# Side-chain swaps in a minibinder against a lipoyl-binding domain

A lone leucine, on a strand surrounded by acidic residues, marks the site studied here. The target is a lipoyl-binding domain-containing protein from Bdellovibrionota, possibly just one domain of it, and the binder is a helical miniprotein of 63 residues. All structures and binding outcomes are computed, not measured.

Target sequence: MAAEGAPKSGEYQDGKLWFQRRSSVVTIGLTDMAIEEIGSVQKIDFPDEGEDFGKGEVVLTIDGSNGSIEVTTPAAGLVQSINEKLTEEPDTVTEDPLEEGWLIKLEIEDPSDLKEYA

Starting binder: NLSDFFTREELEFMREALRAQIKRLRHIMRTAGGREAERAERSFDIAFAITYRVFRGLRRLAQ

Predicted complex (target, then binder):
Amino acid sequence: MAAEGAPKSGEYQDGKLWFQRRSSVVTIGLTDMAIEEIGSVQKIDFPDEGEDFGKGEVVLTIDGSNGSIEVTTPAAGLVQSINEKLTEEPDTVTEDPLEEGWLIKLEIEDPSDLKEYA
Amino acid sequence: NLSDFFTREELEFMREALRAQIKRLRHIMRTAGGREAERAERSFDIAFAITYRVFRGLRRLAQ
Repeated sequence: MAAEGAPKSGEYQDGKLWFQRRSSVVTIGLTDMAIEEIGSVQKIDFPDEGEDFGKGEVVLTIDGSNGSIEVTTPAAGLVQSINEKLTEEPDTVTEDPLEEGWLIKLEIEDPSDLKEYA
Repeated sequence: NLSDFFTREELEFMREALRAQIKRLRHIMRTAGGREAERAERSFDIAFAITYRVFRGLRRLAQ
């Protein structure tokens, strides 16, 4: 529990991904930059809830009309939830990327992993 | 830390079993009604918490 000094929000992966943290849970999504790069969303390969990942590992891939993006984790953690709405309404990612278009929530091991994104 | 009590192999076995159970419980939560869904949710929360502890144990052993 070393959350003091760890940022509650930031961008990573060359400005293509954002995170928002509340306690030890981090929500992850695409920035406008990533959306401009990949175009309209065609497919999202979600992980399973309960699946674990190390820091910087690919947790899911999004295929768009203009290209694909591999979404990496900003910290080691366990997938707590996926945004199931996106399986039926994938356009939400491009229409509201910073709010309803979130991708996954991770329960992270150590919030200090996020300090480099401050 | 669970790595004080279990081997890497035991923790890996637990991780796989718990992931399978979490997937099954999520399916029940999505498809069942009422009390069955509520019981599955409580079991899901317990399974997730244990999975997190197993994950931390495996992380420690990987150092």

That leucine is target L78, and the binder's second helix lies across it. The first helix faces target D48, E49, E51, D52 and E84. Each round makes one swap in the parent, meaning the best design so far.

## Round 1: F48Y

Binder F48, on helix 2, rests against target G50, L78, V79, Q80 and E107. Tyrosine adds a hydroxyl to its ring. The predicted summary for F48Y: a large setback.

The variant cannot be placed reliably on the target, and the parent stays. The hydroxyl may be partly buried without a hydrogen-bond partner.

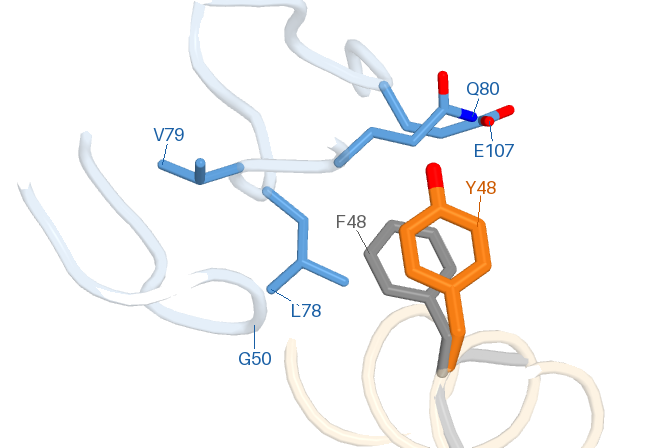
F48Y laid onto the parent's pose, with the old side chain gray, the new one orange, and target G50, L78, V79, Q80 and E107 blue. Here and below, any dashes link polar atoms that lie close in one sampled model; the text follows the consensus of the predictions, so the two can differ.

## Round 2: F48T

The same ring, lying over target L78 through Q80, now becomes a small, branched threonine. Note that F48T is predicted to weaken affinity sharply.

No dependable complex emerges, so F48 remains. Threonine is probably too short and polar to cover this patch.

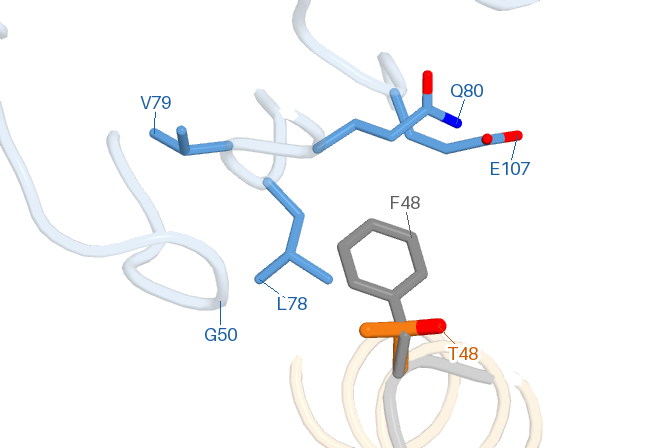
F48T on the parent's pose, beside target G50, L78, V79, Q80 and E107.

## Round 3: K23H

On helix 1, binder K23 forms a salt bridge with target D48. Histidine takes its place. The predicted call: much reduced binding.

The binder's placement becomes uncertain, and the swap is dropped. Histidine is shorter and mostly uncharged, so it likely loses the bridge, and its ring may also fit poorly.

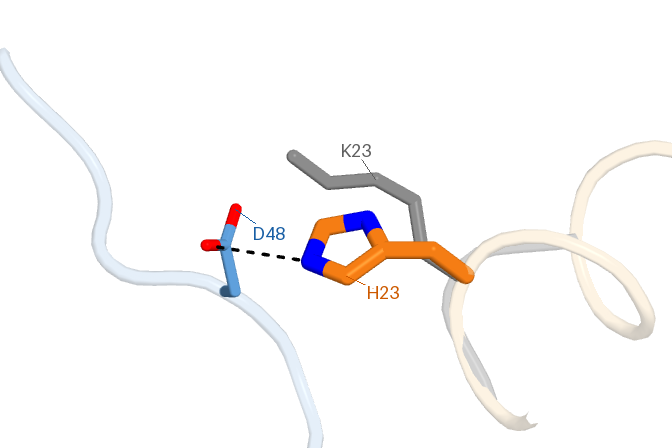
K23H beside target D48.

## Round 4: I22L

Binder I22, on helix 1, leans on target E49. Leucine moves the side-chain branch one carbon outward. Against the parent, I22L wins on predicted affinity.

L22 only grazes target E49 and G50. Binder R19 gains contact with target G50, while binder R56 loses its hydrogen bond to the backbone of target E109. Leucine suits helices better and may let this one settle differently. I22L is carried forward.

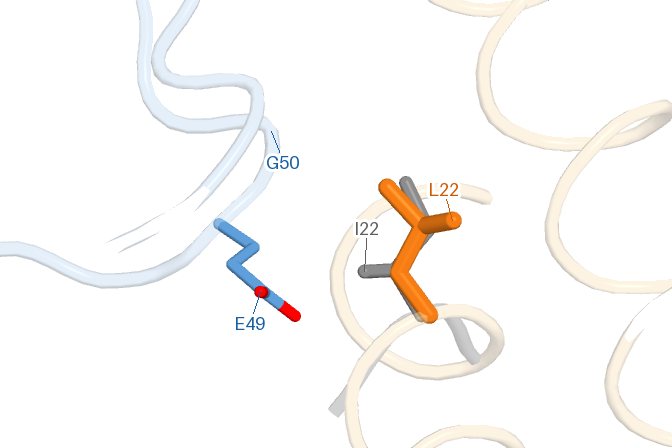
I22L beside target E49 and G50.

## Round 5: I28K

Binder I28, on helix 1, has no lasting contact with the target. Lysine puts a positive charge there. In summary, I28K is computed to be a neutral change.

K28 finds no steady partner either, and the parent stays. Even against an acidic target, charge seems to need a partner within reach.

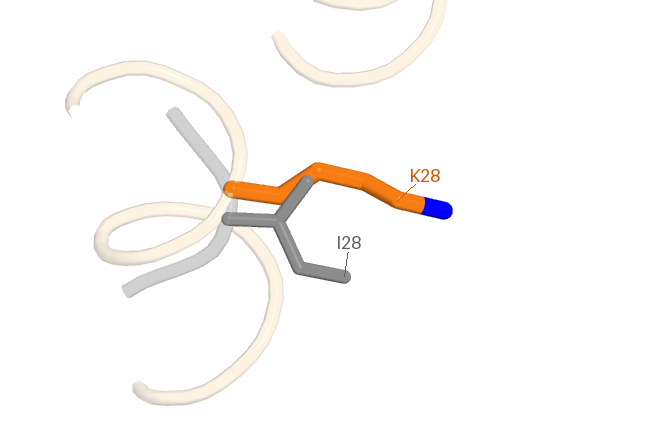
I28K, with no target residue near enough to draw.

## Round 6: R59Y

Late in helix 2, binder R59 lies against target E109 and forms a salt bridge with it. The swap substitutes tyrosine. R59Y is expected to weaken affinity greatly.

The prediction settles on no trustworthy arrangement, so R59 is kept. A neutral ring presumably cannot replace the charge pairing.

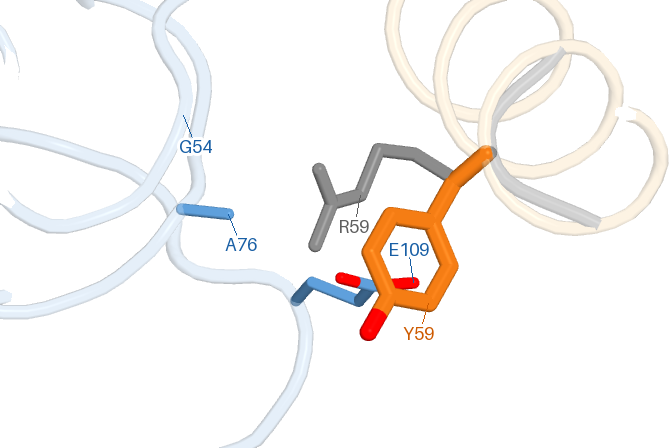
R59Y on the parent's pose, near target G54, A76 and E109.

## Round 7: R26A

Binder R26, on helix 1, pairs its charge with target E49. Alanine cuts it back to a methyl group. Here the prediction calls for far weaker binding.

The variant has no reliable docking position and is set aside. Alanine favors helices, so the lost salt bridge is a likelier cause than a damaged helix.

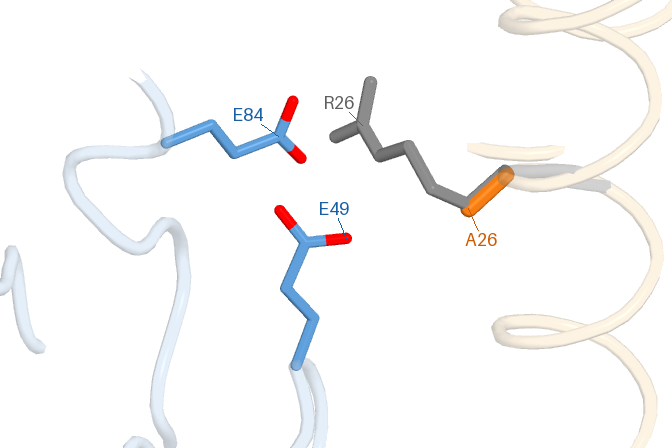
R26A on the parent's pose, near target E49 and E84.

## Round 8: Y52Q

Binder Y52, on helix 2, touches target L78, E107 and I108 and hydrogen-bonds to the I108 backbone. It becomes glutamine. Against the parent, Y52Q loses heavily on modelled affinity.

The complex is too uncertain to read, and Y52 stays. Glutamine can form hydrogen bonds, but probably lacks the reach and flat packing surface needed here.

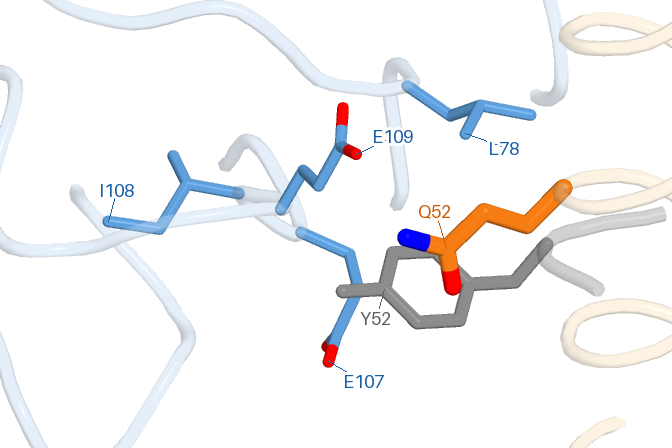
Y52Q beside target L78, E107, I108 and E109.

## Round 9: R30M

Binder R30, late in helix 1, makes a salt bridge with target E84. Methionine is similarly flexible but uncharged. The predicted summary for R30M: little change.

M30 just brushes E84, and binder Y52 stops packing against target I108. This salt bridge appears dispensable, although the parent keeps R30.

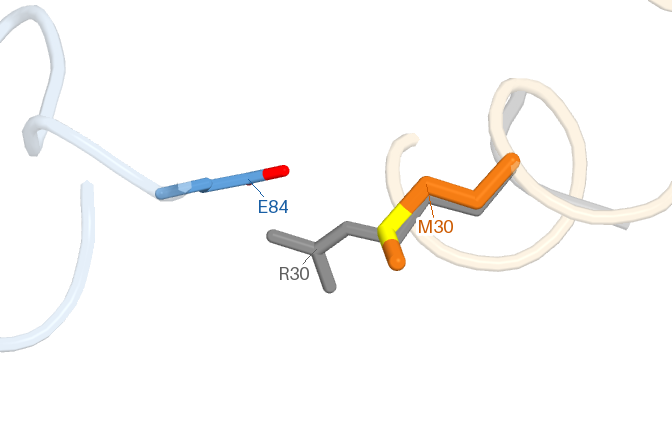
R30M beside target E84.

## Round 10: T51G

Binder T51, on helix 2, sits against target L78. Glycine removes its side chain. Note that T51G improves predicted affinity.

G51 makes only faint contact with L78. Binder R56 regains its hydrogen bond to the target E109 backbone but stops packing against that residue. Glycine usually destabilizes helices, so relief of crowding over the leucine may outweigh that cost. T51G joins I22L in the parent.

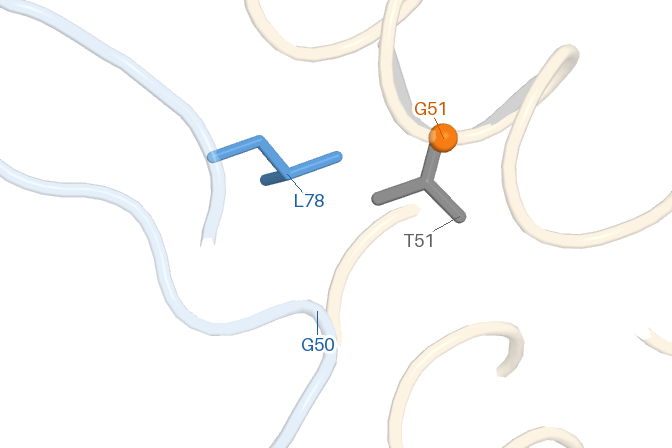
T51G beside target G50 and L78.

## Round 11: R19N

Binder R19, on helix 1, forms salt bridges with target D48 and E51 and lies along G50 and E51. It becomes asparagine. The computed call: greatly reduced binding.

N19 keeps only the G50 contact, and binder Y52 loses its packing against target L78. A short, neutral amide apparently cannot engage the acids. R19 stays.

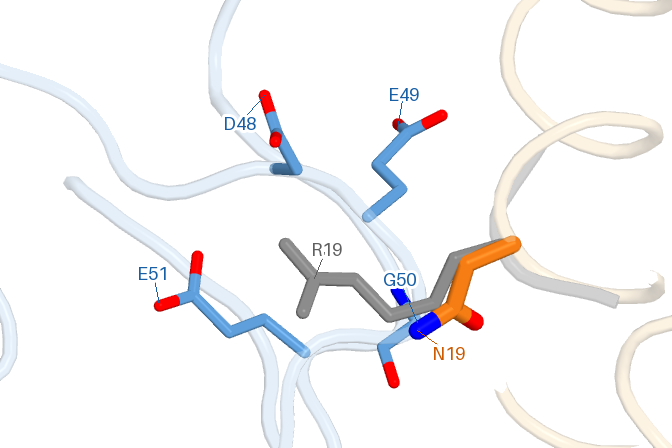
R19N beside target D48, E49, G50 and E51.

## Round 12: F48R

Binder F48 now covers target L78, V79, Q80 and E107. Arginine brings a long, positive side chain. Against the parent, F48R loses by a wide margin on predicted affinity.

No convincing bound arrangement appears, and the swap is discarded. Despite nearby E107, burying a charge against this strand is probably too costly.

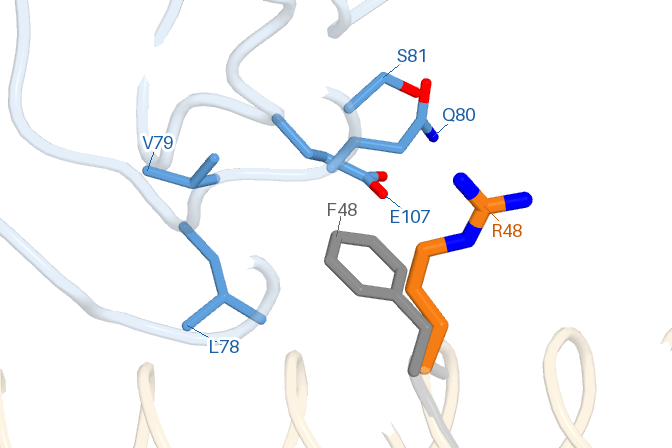
F48R on the parent's pose, beside target L78, V79, Q80, S81 and E107.

## Round 13: I28K

Binder I28, still without a steady target partner, becomes lysine again, this time in the parent carrying G51. The computed result for I28K: a neutral change.

As before, K28 makes no persistent contact, which suggests it lies outside the interface. I28 is retained.

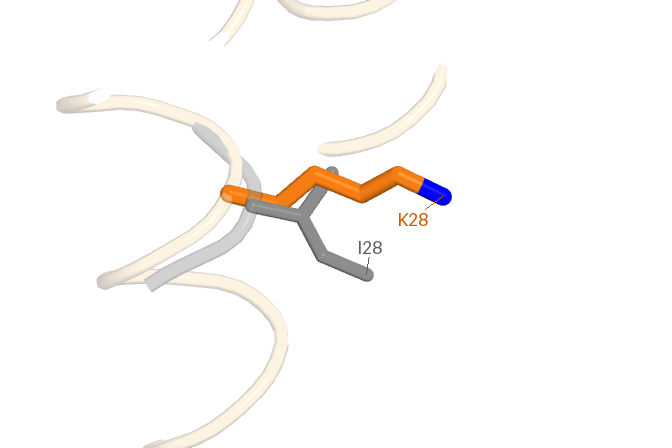
I28K, with no target residue within drawing distance.

## Round 14: K23A

Binder K23 both touches target D48 and pairs with its charge. Alanine shortens it to a methyl group. K23A is predicted to weaken affinity.

A23 holds no stable contact, though binder R56 again packs against target E109. The lost bridge likely explains the decline, and histidine's larger penalty suggests an additional cost from its ring. K23 stays.

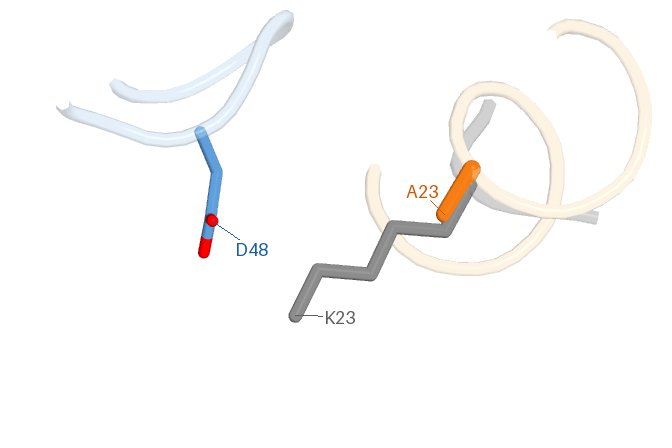
K23A beside target D48.

## Round 15: F55E

Binder F55, on helix 2, spreads over target D52, A76, G77, L78 and E109. Glutamate replaces it. The prediction calls for severely reduced binding.

The variant finds no well-defined position, so F55 remains. Glutamate probably both forfeits the ring's packing and repels D52 and E109.

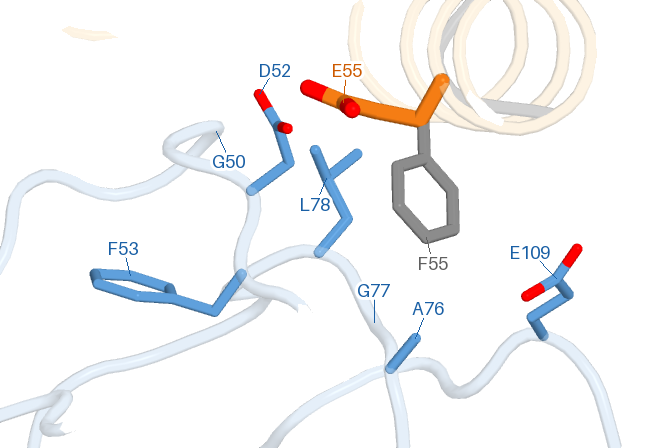
F55E on the parent's pose, among target residues including D52, A76, G77, L78 and E109.

## Round 16: R30W

Binder R30, still bridging to target E84, becomes tryptophan. Against the parent, R30W falls far behind on expected affinity.

Its docking is unresolved, and the parent stands. Since methionine is tolerated, the rigid bulk of tryptophan is a likelier cause than the missing charge.

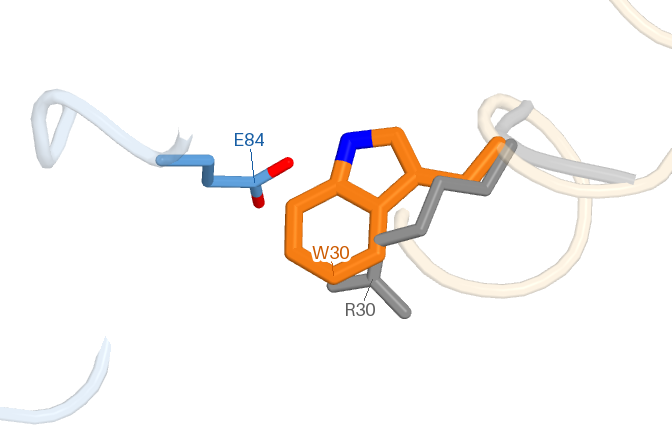
R30W on the parent's pose, near target E84.

## Round 17: R19H

Binder R19, which reaches across target G50 and pairs with D48 and E51, now becomes histidine. The predicted summary for R19H: a setback.

H19 touches D48 and hydrogen-bonds to it, but the salt bridges are gone. That remaining bond may explain why histidine costs less than asparagine. R19 is kept.

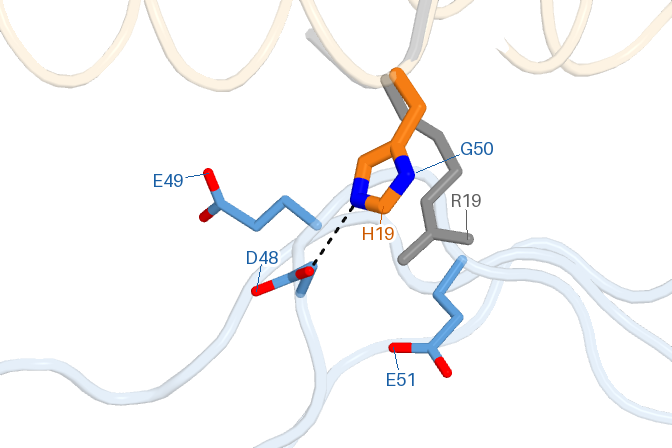
R19H beside target D48, E49, G50 and E51.

## Round 18: R56L

Binder R56, on helix 2, hydrogen-bonds to the backbone of target E109. Leucine makes the position nonpolar. Note that R56L improves modelled affinity.

L56 packs against E109. The arginine's hydrogen bond comes and goes between variants, so it may be worth less than compact packing by leucine. R56L enters the parent.

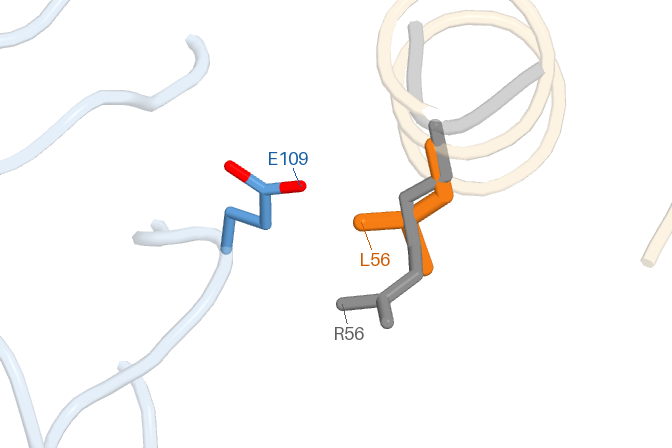
R56L beside target E109.

## Round 19: F48M

Binder F48, over target L78, V79, Q80 and E107, gives way to methionine. The predicted call: binding is about unchanged.

M48 keeps the Q80 contact and otherwise shifts to target E49 and G50. Alongside tyrosine, threonine and arginine, this suggests that a sizeable nonpolar side chain matters more than a ring. The parent keeps F48.

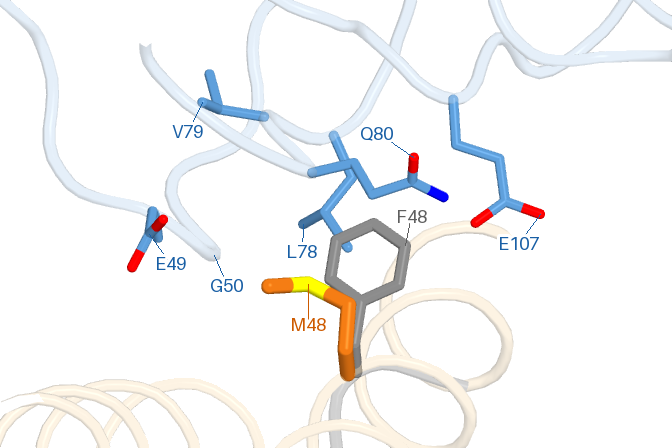
F48M beside target E49, G50, L78, V79, Q80 and E107.

## The resulting design

The best design overall carries I22L, T51G and R56L. Its interface is modelled with confidence, and it is predicted to bind far better than the start.

Final binder: NLSDFFTREELEFMREALRAQLKRLRHIMRTAGGREAERAERSFDIAFAIGYRVFLGLRRLAQ

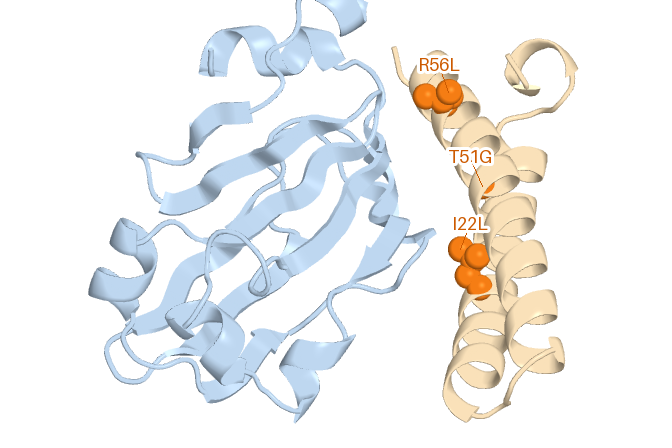
The whole final complex, with the target pale blue, the binder pale orange, and the changes from I22L, T51G and R56L as orange spheres.

## What this target wants

Along helix 1, the predictions favor long, positive side chains that reach particular acids: binder R19 to target D48 and E51, K23 to D48, and R26 to E49 and, in the final complex, E84. Binder position 30 accepts methionine as well as arginine, while added charge at 28 brings no predicted gain. Binder R15 and F44 also touch the target but are untested.

Along helix 2, they favor close packing around target L78: phenylalanine or methionine at binder position 48, tyrosine at 52 and phenylalanine at 55. Beside target E109, they prefer leucine at binder position 56 and arginine at 59. Lighter contact can also help, as binder L22 and G51 suggest.

They argue against short or neutral replacements at binder positions 19, 23 and 26, tryptophan at 30, polar or charged groups at 48, glutamine at 52, an acid at 55 and tyrosine at 59.